Designing an antibody against a Mesorhizobium HicA toxin

The target is a HicA family toxin from a type II toxin-antitoxin system of an unclassified Mesorhizobium. The binder is an antibody Fv, numbered sequentially along each chain. All structures here are computed, and so is every verdict on whether a swap helps, harms or preserves binding.

Target sequence: MKAAHRQTLDKIFANPVSASIKWRDVETLLVALGARVSEGRGSRVRFTLNGITLRVHRPHPSPDTKAYVVREIRTFLIDSGVEL

Starting antibody: VH: QVQLTESGPGLVAPSQSLSITCTVSGFSLASSVIHWVRQPPGKGLEWLVVIIANYPPEYNSALKSRLSISKDNSKSQVFLKMNSLQTDDTAMYYCAREGIIIYWGQGTTLTVSS VL: DIELTQSPATLSVTPGDSVSLSCRASQSIDERLHWYQQKSHESPRLLIKYASQRLSGIPSRFSGSGSGTDFTLSINSVETEDFGMYFCQQAFGVAWTFGGGTKLEIK

A model of the two together, with the target as the first chain:
Amino acid sequence: MKAAHRQTLDKIFANPVSASIKWRDVETLLVALGARVSEGRGSRVRFTLNGITLRVHRPHPSPDTKAYVVREIRTFLIDSGVEL
Amino acid sequence: QVQLTESGPGLVAPSQSLSITCTVSGFSLASSVIHWVRQPPGKGLEWLVVIIANYPPEYNSALKSRLSISKDNSKSQVFLKMNSLQTDDTAMYYCAREGIIIYWGQGTTLTVSS
Amino acid sequence: DIELTQSPATLSVTPGDSVSLSCRASQSIDERLHWYQQKSHESPRLLIKYASQRLSGIPSRFSGSGSGTDFTLSINSVETEDFGMYFCQQAFGVAWTFGGGTKLEIK
Repeated sequence: MKAAHRQTLDKIFANPVSASIKWRDVETLLVALGARVSEGRGSRVRFTLNGITLRVHRPHPSPDTKAYVVREIRTFLIDSGVEL
Repeated sequence: QVQLTESGPGLVAPSQSLSITCTVSGFSLASSVIHWVRQPPGKGLEWLVVIIANYPPEYNSALKSRLSISKDNSKSQVFLKMNSLQTDDTAMYYCAREGIIIYWGQGTTLTVSS
Repeated sequence: DIELTQSPATLSVTPGDSVSLSCRASQSIDERLHWYQQKSHESPRLLIKYASQRLSGIPSRFSGSGSGTDFTLSINSVETEDFGMYFCQQAFGVAWTFGGGTKLEIK
């Protein structure tokens, strides 16, 4: 795993839940882990990995990932069975 | 092949502490997600805690003050501690590995009795 | 906290009957609901992930449906080995919650 992706993963799982993780870094991590990306209506985006789907809105106008989305990403990563 | 095996003291007096070990094989503990779940006799399943790779664990909020989880990656062991045991802590205790497939251990029985 | 309510508590049926088991969540959990079977003196066995995704090796007579708050496990033509306990589990967060279970027993 690249150092930048490890840093992003560590931020995702840090306590307390961060609200300052850049969405671009999250999306880059998920793609690097092998998630397929599908676009929905408006800001909606879908990630699929190992049969598991994450459905979220890209943040606007802030580039920061909201805390509740970080929690959803944690669950997605765990359920998809990737090595952390 | 993935295996999880729980081991513990079997019988413990009230007010004492419990320490249960989950020994794993067939996968890397360091990158894995391990849960503890208990089941009182004749009752349903109660989730206790998850340890997520080397990240901070998350506990059942009702039991958090009495629970702690740790692990030794080099020994492939996960440890559950529970303090201030009461008779209603009597249960089968399971560890489970979450992933694409969820693997469960066979469980170990704890009886809390004077 | 997410609560799961299973009904009925007990289903008494004859082999060959078709049955539906209900699990209701206290809030929407999308499709993040798993179903387990547990036979006497055994560990839970995962049958269905994510409401409807049957695991490899699970007989096709088992199927799951639902999303949001209402979920159903269906067993088409119950066989004698199907008797036991059935639990639902929510996977909406990293913490697990289990329903109280439905006992499937021979009539």

The target's site includes helical residues from R6 to F13 and from E72 to S80, a strand from I52 to R55, and nearby loops. Each round is compared with the incumbent, the best design so far, which is initially the starting antibody.

Round 1. Is binding lost with light-chain A91→I/F92→T?

Result: No, it is predicted to be preserved. Before and after, both CDR-L3 positions only graze target T75, and position 91 also grazes target D79. Such light contact may explain the tolerance. The incumbent stays.

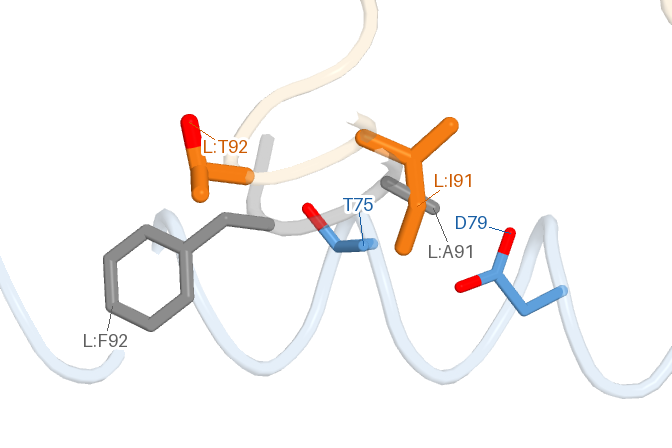
Light-chain A91→I/F92→T beside target T75 and D79, with old side chains gray, new ones orange and target residues blue. In every panel, a dashed line is a polar contact in that particular model; the description keeps to bonds found in a majority of the models.

Round 2. Is heavy-chain Y55→F/light-chain R32→F a gain, a loss or neutral for binding?

Result: A large predicted loss, with no reliable pose. Heavy-chain Y55, in CDR-H2, hydrogen-bonds to target R6 and D10 and rests against L9, D10 and F13. Phenylalanine keeps the ring but lacks the hydroxyl. That is a plausible cause, although the CDR-L1 swap, which replaces an arginine skimming target T53, L54, E72 and T75, may contribute.

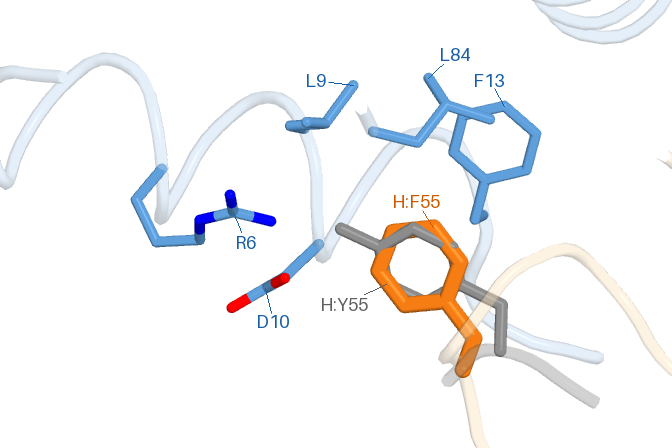
Heavy-chain Y55→F with target R6, L9, D10, F13 and L84.

Round 3. True or false: light-chain G93→S would favor binding.

Result: False; predicted binding is about the same. Serine, like glycine, only brushes target T75 from CDR-L3. Elsewhere, heavy-chain I100 gains contact with target S80 while light-chain V94 leaves target I78. The swap is not kept.

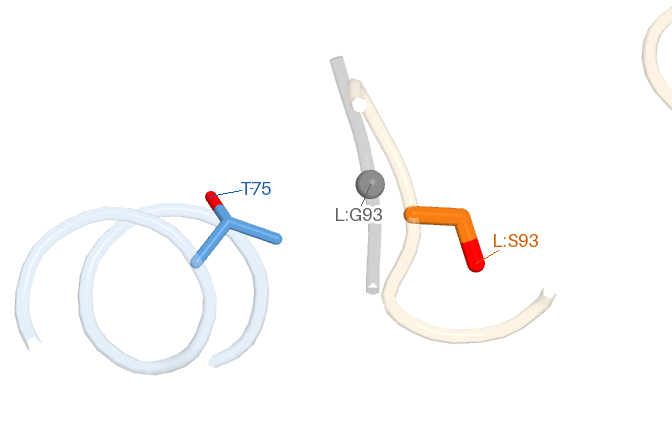
Light-chain G93→S beside target T75.

Round 4. So if I introduce heavy-chain Y55→S, does binding go down?

Result: Yes, the prediction drops sharply, and the complex cannot be placed with confidence. Serine has a hydroxyl, but is probably too short to reach target R6 and D10 or cover F13. This lone swap shows that the tyrosine itself matters.

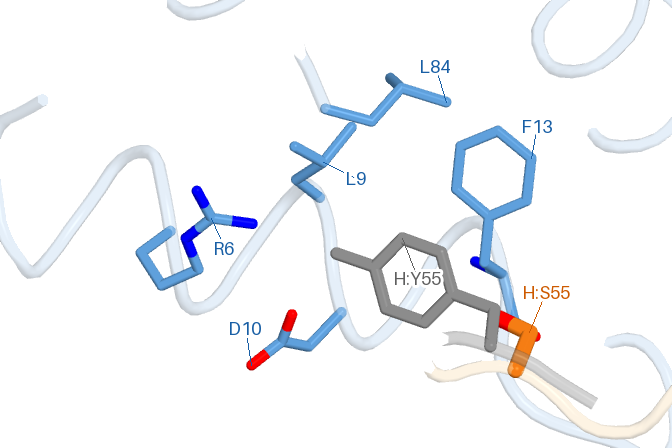
Heavy-chain Y55→S, laid onto the earlier pose, with target R6, L9, D10, F13 and L84.

Round 5. Is binding lost with heavy-chain P56→G?

Result: No, modelled binding is preserved. This CDR-H2 proline scarcely meets target F13 and N15, and glycine makes no lasting contact, so little seems to be at stake. Light-chain F92 gains a backbone hydrogen bond to target T75, but the incumbent stays.

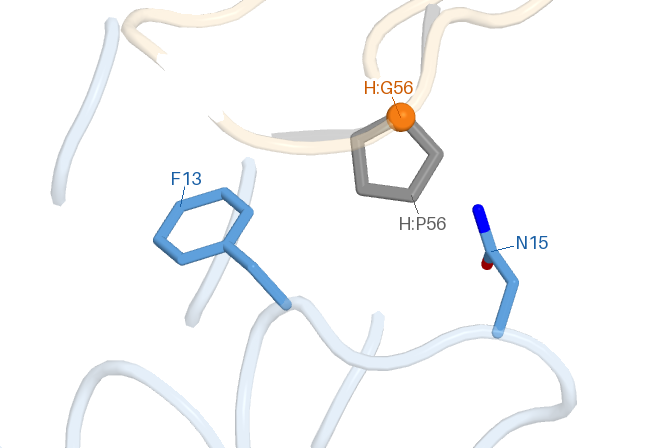
Heavy-chain P56→G near target F13 and N15.

Round 6. Would you label heavy-chain V33→W/Y55→E a gain, a loss or neutral?

Result: A large computed loss, with no dependable pose. Heavy-chain V33, in CDR-H1, sits against target I78, where tryptophan may be too bulky. Glutamate removes the tyrosine ring and could repel target D10. Either swap could be responsible.

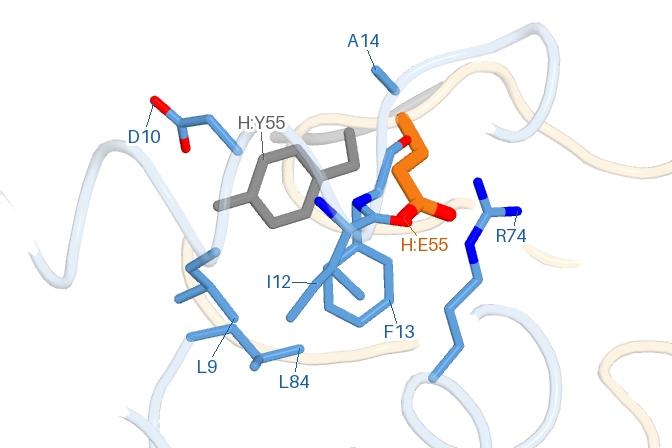
Heavy-chain Y55→E, laid onto the earlier pose, with target residues including D10, F13 and R74.

Round 7. True or false: heavy-chain V33→W/E58→D would favor binding.

Result: False; it is predicted to disfavor binding strongly, again leaving the pose uncertain. Heavy-chain E58, in CDR-H2, forms a salt bridge with target R74 that the shorter aspartate might not sustain. Tryptophan features in a second large loss, which suggests crowding at target I78, but it is never tested alone.

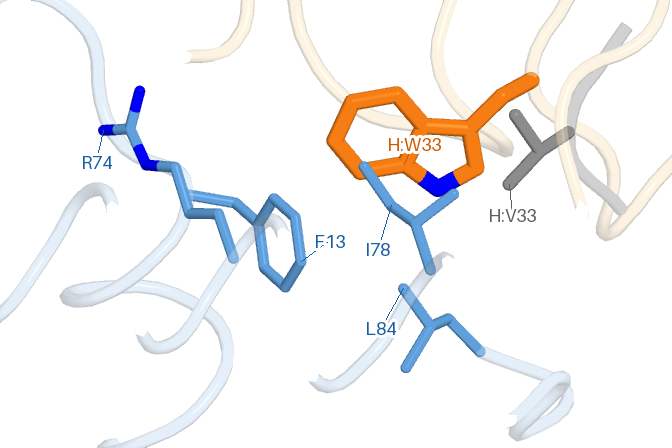
Heavy-chain V33→W with target F13, R74, I78 and L84.

Round 8. If I introduce heavy-chain Y55→H, does binding go down?

Result: Yes, predicted binding drops, though less than with serine. Histidine still lies against target L9, D10 and F13 and hydrogen-bonds to the backbone of L84, but the bonds to R6 and D10 disappear. A polar ring apparently does only part of tyrosine's job.

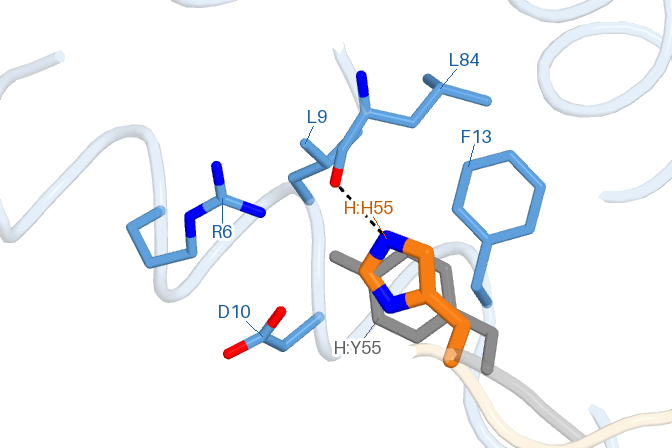
Heavy-chain Y55→H with target R6, L9, D10, F13 and L84.

Round 9. Is binding lost with light-chain K49→R/G93→D?

Result: No, a gain is predicted, and this becomes the incumbent. Framework position 49 remains marginal, still skimming target I52 but no longer D79. Light-chain D93 reaches target R71 with a salt bridge, which glycine could not make, and heavy-chain E58 also pairs with that arginine. Light-chain R32 bonds to the target's T53 backbone and light-chain F92 meets target E72, while packing contacts with target N50, I78 and L84 are lost. The charge pairing is a likely contributor, though neither swap is isolated.

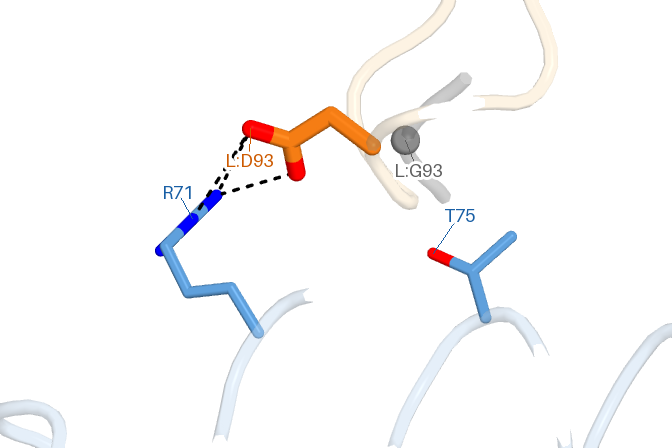
Light-chain G93→D with target R71 and T75.

Round 10. Does light-chain R32→S/D93→A count as gain, loss or neutral?

Result: A large predicted loss. Serine gives up the hydrogen bond to the target's T53 backbone, and alanine cannot pair with target R71, which also loses heavy-chain E58. Packing returns at target N50 and I78, apparently too little to make up for these polar links.

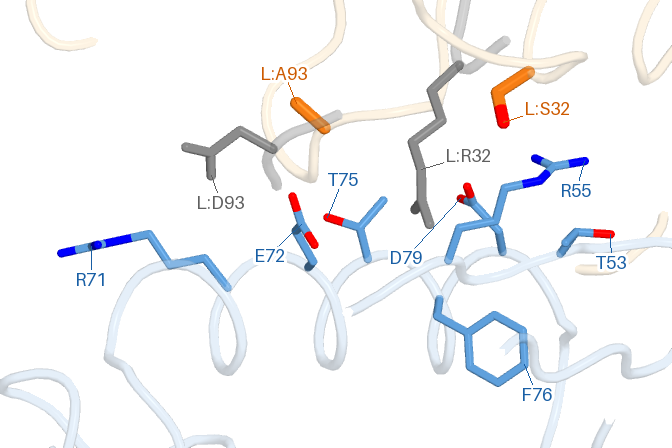
Light-chain R32→S/D93→A with target residues including T53, R71 and T75.

Round 11. True or false: heavy-chain I52→F/I100→Y would favor binding.

Result: False; computed binding is far worse, and no trustworthy pose emerges. Heavy-chain I52, in CDR-H2, nestles against target F13 and I78, while heavy-chain I100, in CDR-H3, touches target G81. Aromatic rings may overfill one or both spaces.

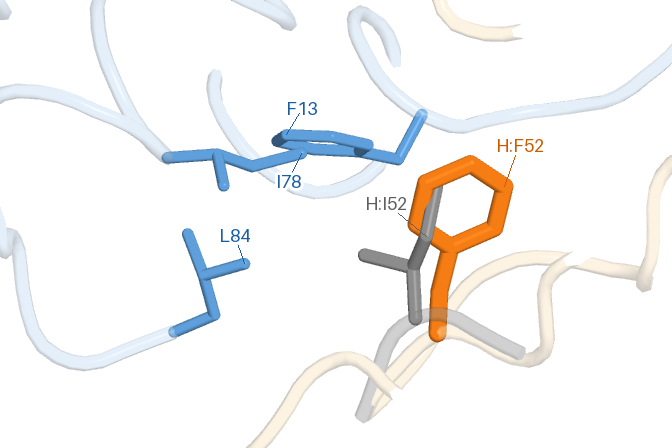
Heavy-chain I52→F, laid onto the earlier pose, with target F13, I78 and L84.

Round 12. So with light-chain Y50→G/F92→W, does binding go down?

Result: No, it is expected to hold steady. Glycine abandons the CDR-L2 tyrosine's packing against target I52 and D79 and its hydrogen bond to D79. Tryptophan keeps phenylalanine's contacts with target E72 and T75. Gains elsewhere may compensate: light-chain D30 pairs with target R55, and heavy-chain A53 and I100 regain target L84 and N50. Neither swap is kept.

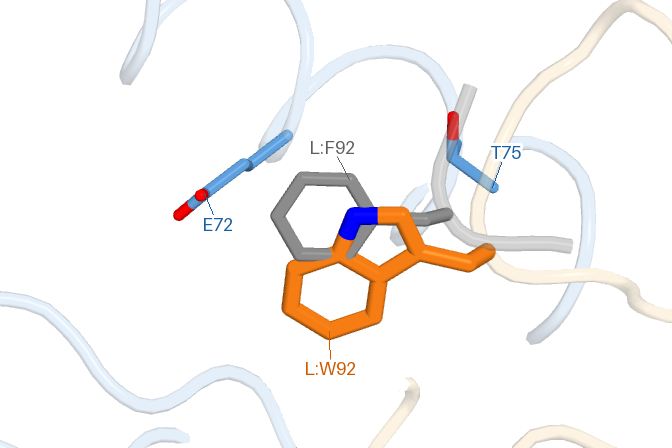
Light-chain F92→W with target E72 and T75.

Round 13. Is binding lost with heavy-chain Y55→M/light-chain R49→N?

Result: Yes, predicted binding declines steeply, with no convincing pose. Methionine offers neither a ring nor a hydroxyl for target R6, D10 and F13. Since light-chain R49 only grazes target I52, the missing tyrosine is the likelier cause.

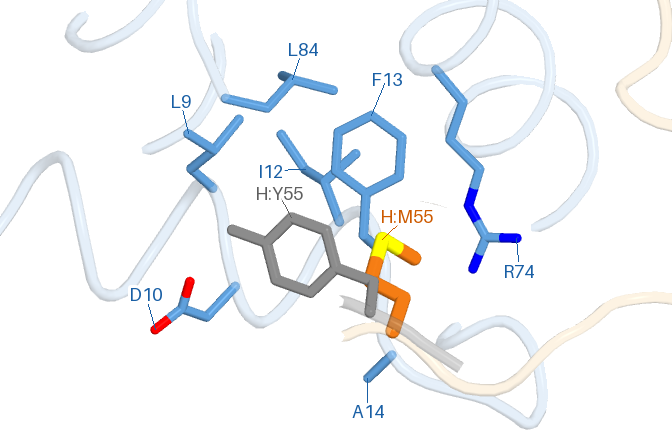
Heavy-chain Y55→M, laid onto the earlier pose, with target residues including L9, D10 and F13.

Round 14. Is heavy-chain I100→L/light-chain E31→D a gain, a loss or neutral?

Result: A predicted gain, and both swaps join the incumbent. Leucine rests on target S80 instead of G81, while the shorter CDR-L1 acid keeps its salt bridge with target R55. Heavy-chain A53 recovers target L84, and light-chain V94 loses a backbone hydrogen bond to target T75. These small shifts do not clearly explain the improvement.

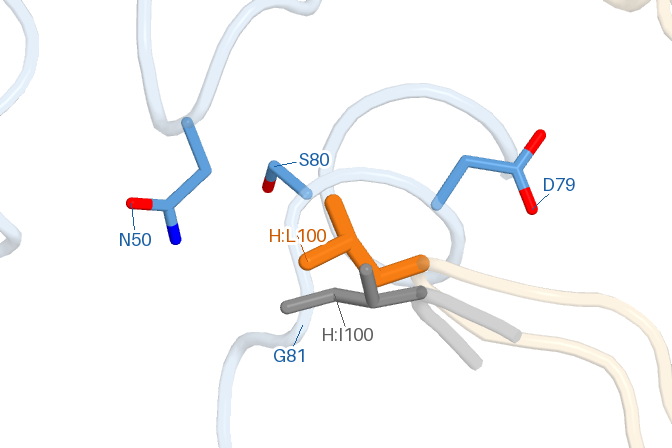
Heavy-chain I100→L with target N50, D79, S80 and G81.

Round 15. True or false: heavy-chain L100→T/light-chain D93→G would favor binding.

Result: False; modelled binding is far worse. Threonine keeps contact with target S80 and adds a backbone hydrogen bond with D79, but glycine forfeits the salt bridge to target R71. Light-chain D31 and F92 also lose target R55 and E72, though light-chain V94 regains target I78. Weakened charge pairing is a plausible explanation.

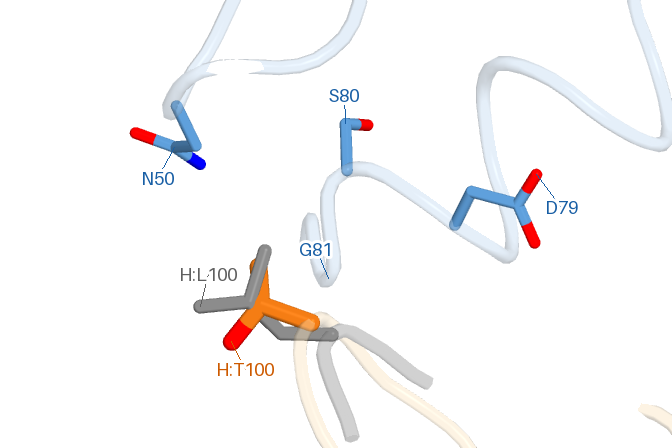
Heavy-chain L100→T with target N50, D79, S80 and G81.

Round 16. If I introduce heavy-chain E98→R, does binding go down?

Result: No, it is predicted to go up, giving a new incumbent. The CDR-H3 glutamate sits close to target D79, acid against acid. Arginine forms a salt bridge there and still lies against target I78, so turning repulsion into attraction probably explains the gain. It comes even though light-chain R32 now nears the like-charged target R55 and light-chain D93 loses its bridge to target R71, which is evidently not indispensable.

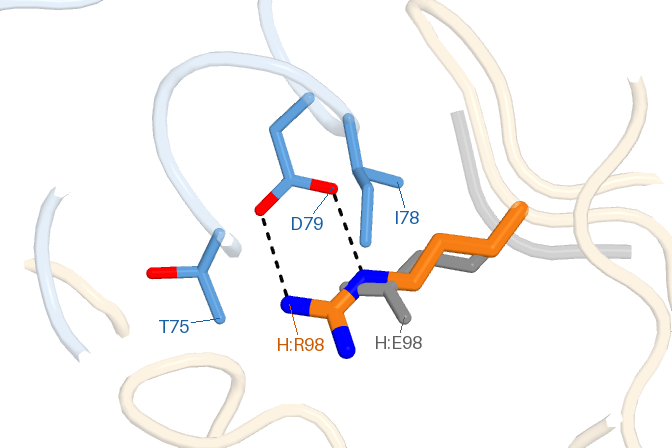
Heavy-chain E98→R with target T75, I78 and D79.

Round 17. Is binding lost with heavy-chain P57→Y?

Result: No, the prediction is essentially unchanged. Both side chains only skim target N15 from CDR-H2, so the ring seems to find little to engage. Neighboring heavy-chain P56 settles against target N15, but the incumbent stays.

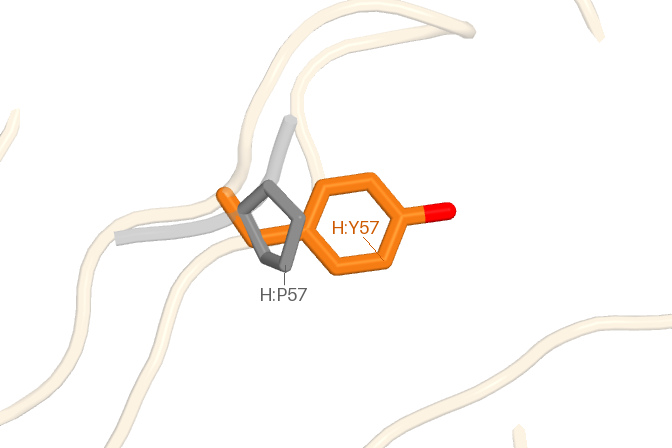
Heavy-chain P57→Y, with no target residue near enough to be drawn.

Round 18. Would you label heavy-chain L100→N a gain, a loss or neutral?

Result: Neutral, by prediction. Asparagine trades leucine's packing on target S80 for hydrogen bonds to the target backbone at N50 and D79, apparently an even exchange. Leucine is retained.

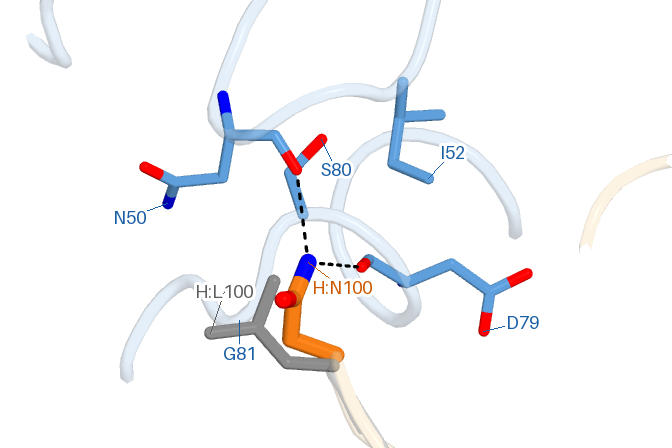
Heavy-chain L100→N with target N50, I52, D79, S80 and G81.

The best design overall comes from round 16 and carries heavy-chain E98→R/I100→L and light-chain E31→D/K49→R/G93→D. Its predicted binding is far better than the starting antibody's, and its interface is modelled with confidence.

Final antibody: VH: QVQLTESGPGLVAPSQSLSITCTVSGFSLASSVIHWVRQPPGKGLEWLVVIIANYPPEYNSALKSRLSISKDNSKSQVFLKMNSLQTDDTAMYYCARRGLIIYWGQGTTLTVSS VL: DIELTQSPATLSVTPGDSVSLSCRASQSIDDRLHWYQQKSHESPRLLIRYASQRLSGIPSRFSGSGSGTDFTLSINSVETEDFGMYFCQQAFDVAWTFGGGTKLEIK

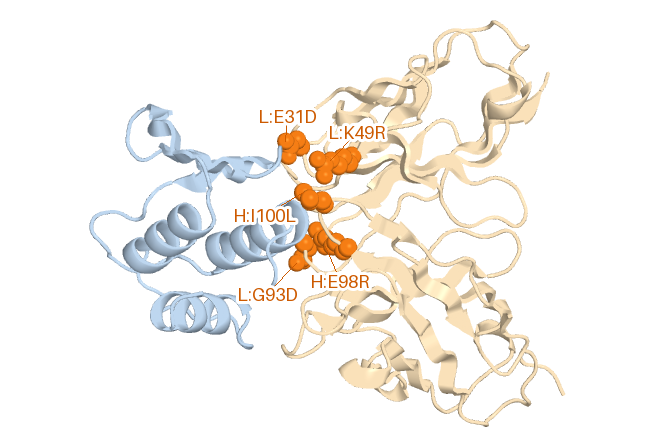
The final complex, with the target pale blue, the antibody pale orange and side chains that differ from the start as orange spheres.

What does this target want from a binder? The predictions favor tyrosine at heavy-chain 55, covering target F13 and hydrogen-bonding to R6 and D10; every variant replacing it fares worse. They also favor complementary charges: arginine at heavy-chain 98 for target D79, glutamate at heavy-chain 58 for target R74, and acids at light-chain 30 and 31 for target R55. Light-chain R32 and D93 look worth keeping, although the evidence comes from paired swaps and the bridge to target R71 does not persist.

Modest aliphatic side chains seem to suit heavy-chain 33 and 52, beside target I78 and F13, while heavy-chain 100 accepts leucine or asparagine. Heavy-chain 56 and 57 and light-chain 91 and 92 appear tolerant. The predictions argue against an acid at heavy-chain 98 and, more tentatively, against bulky aromatics at heavy-chain 33, 52 or 100.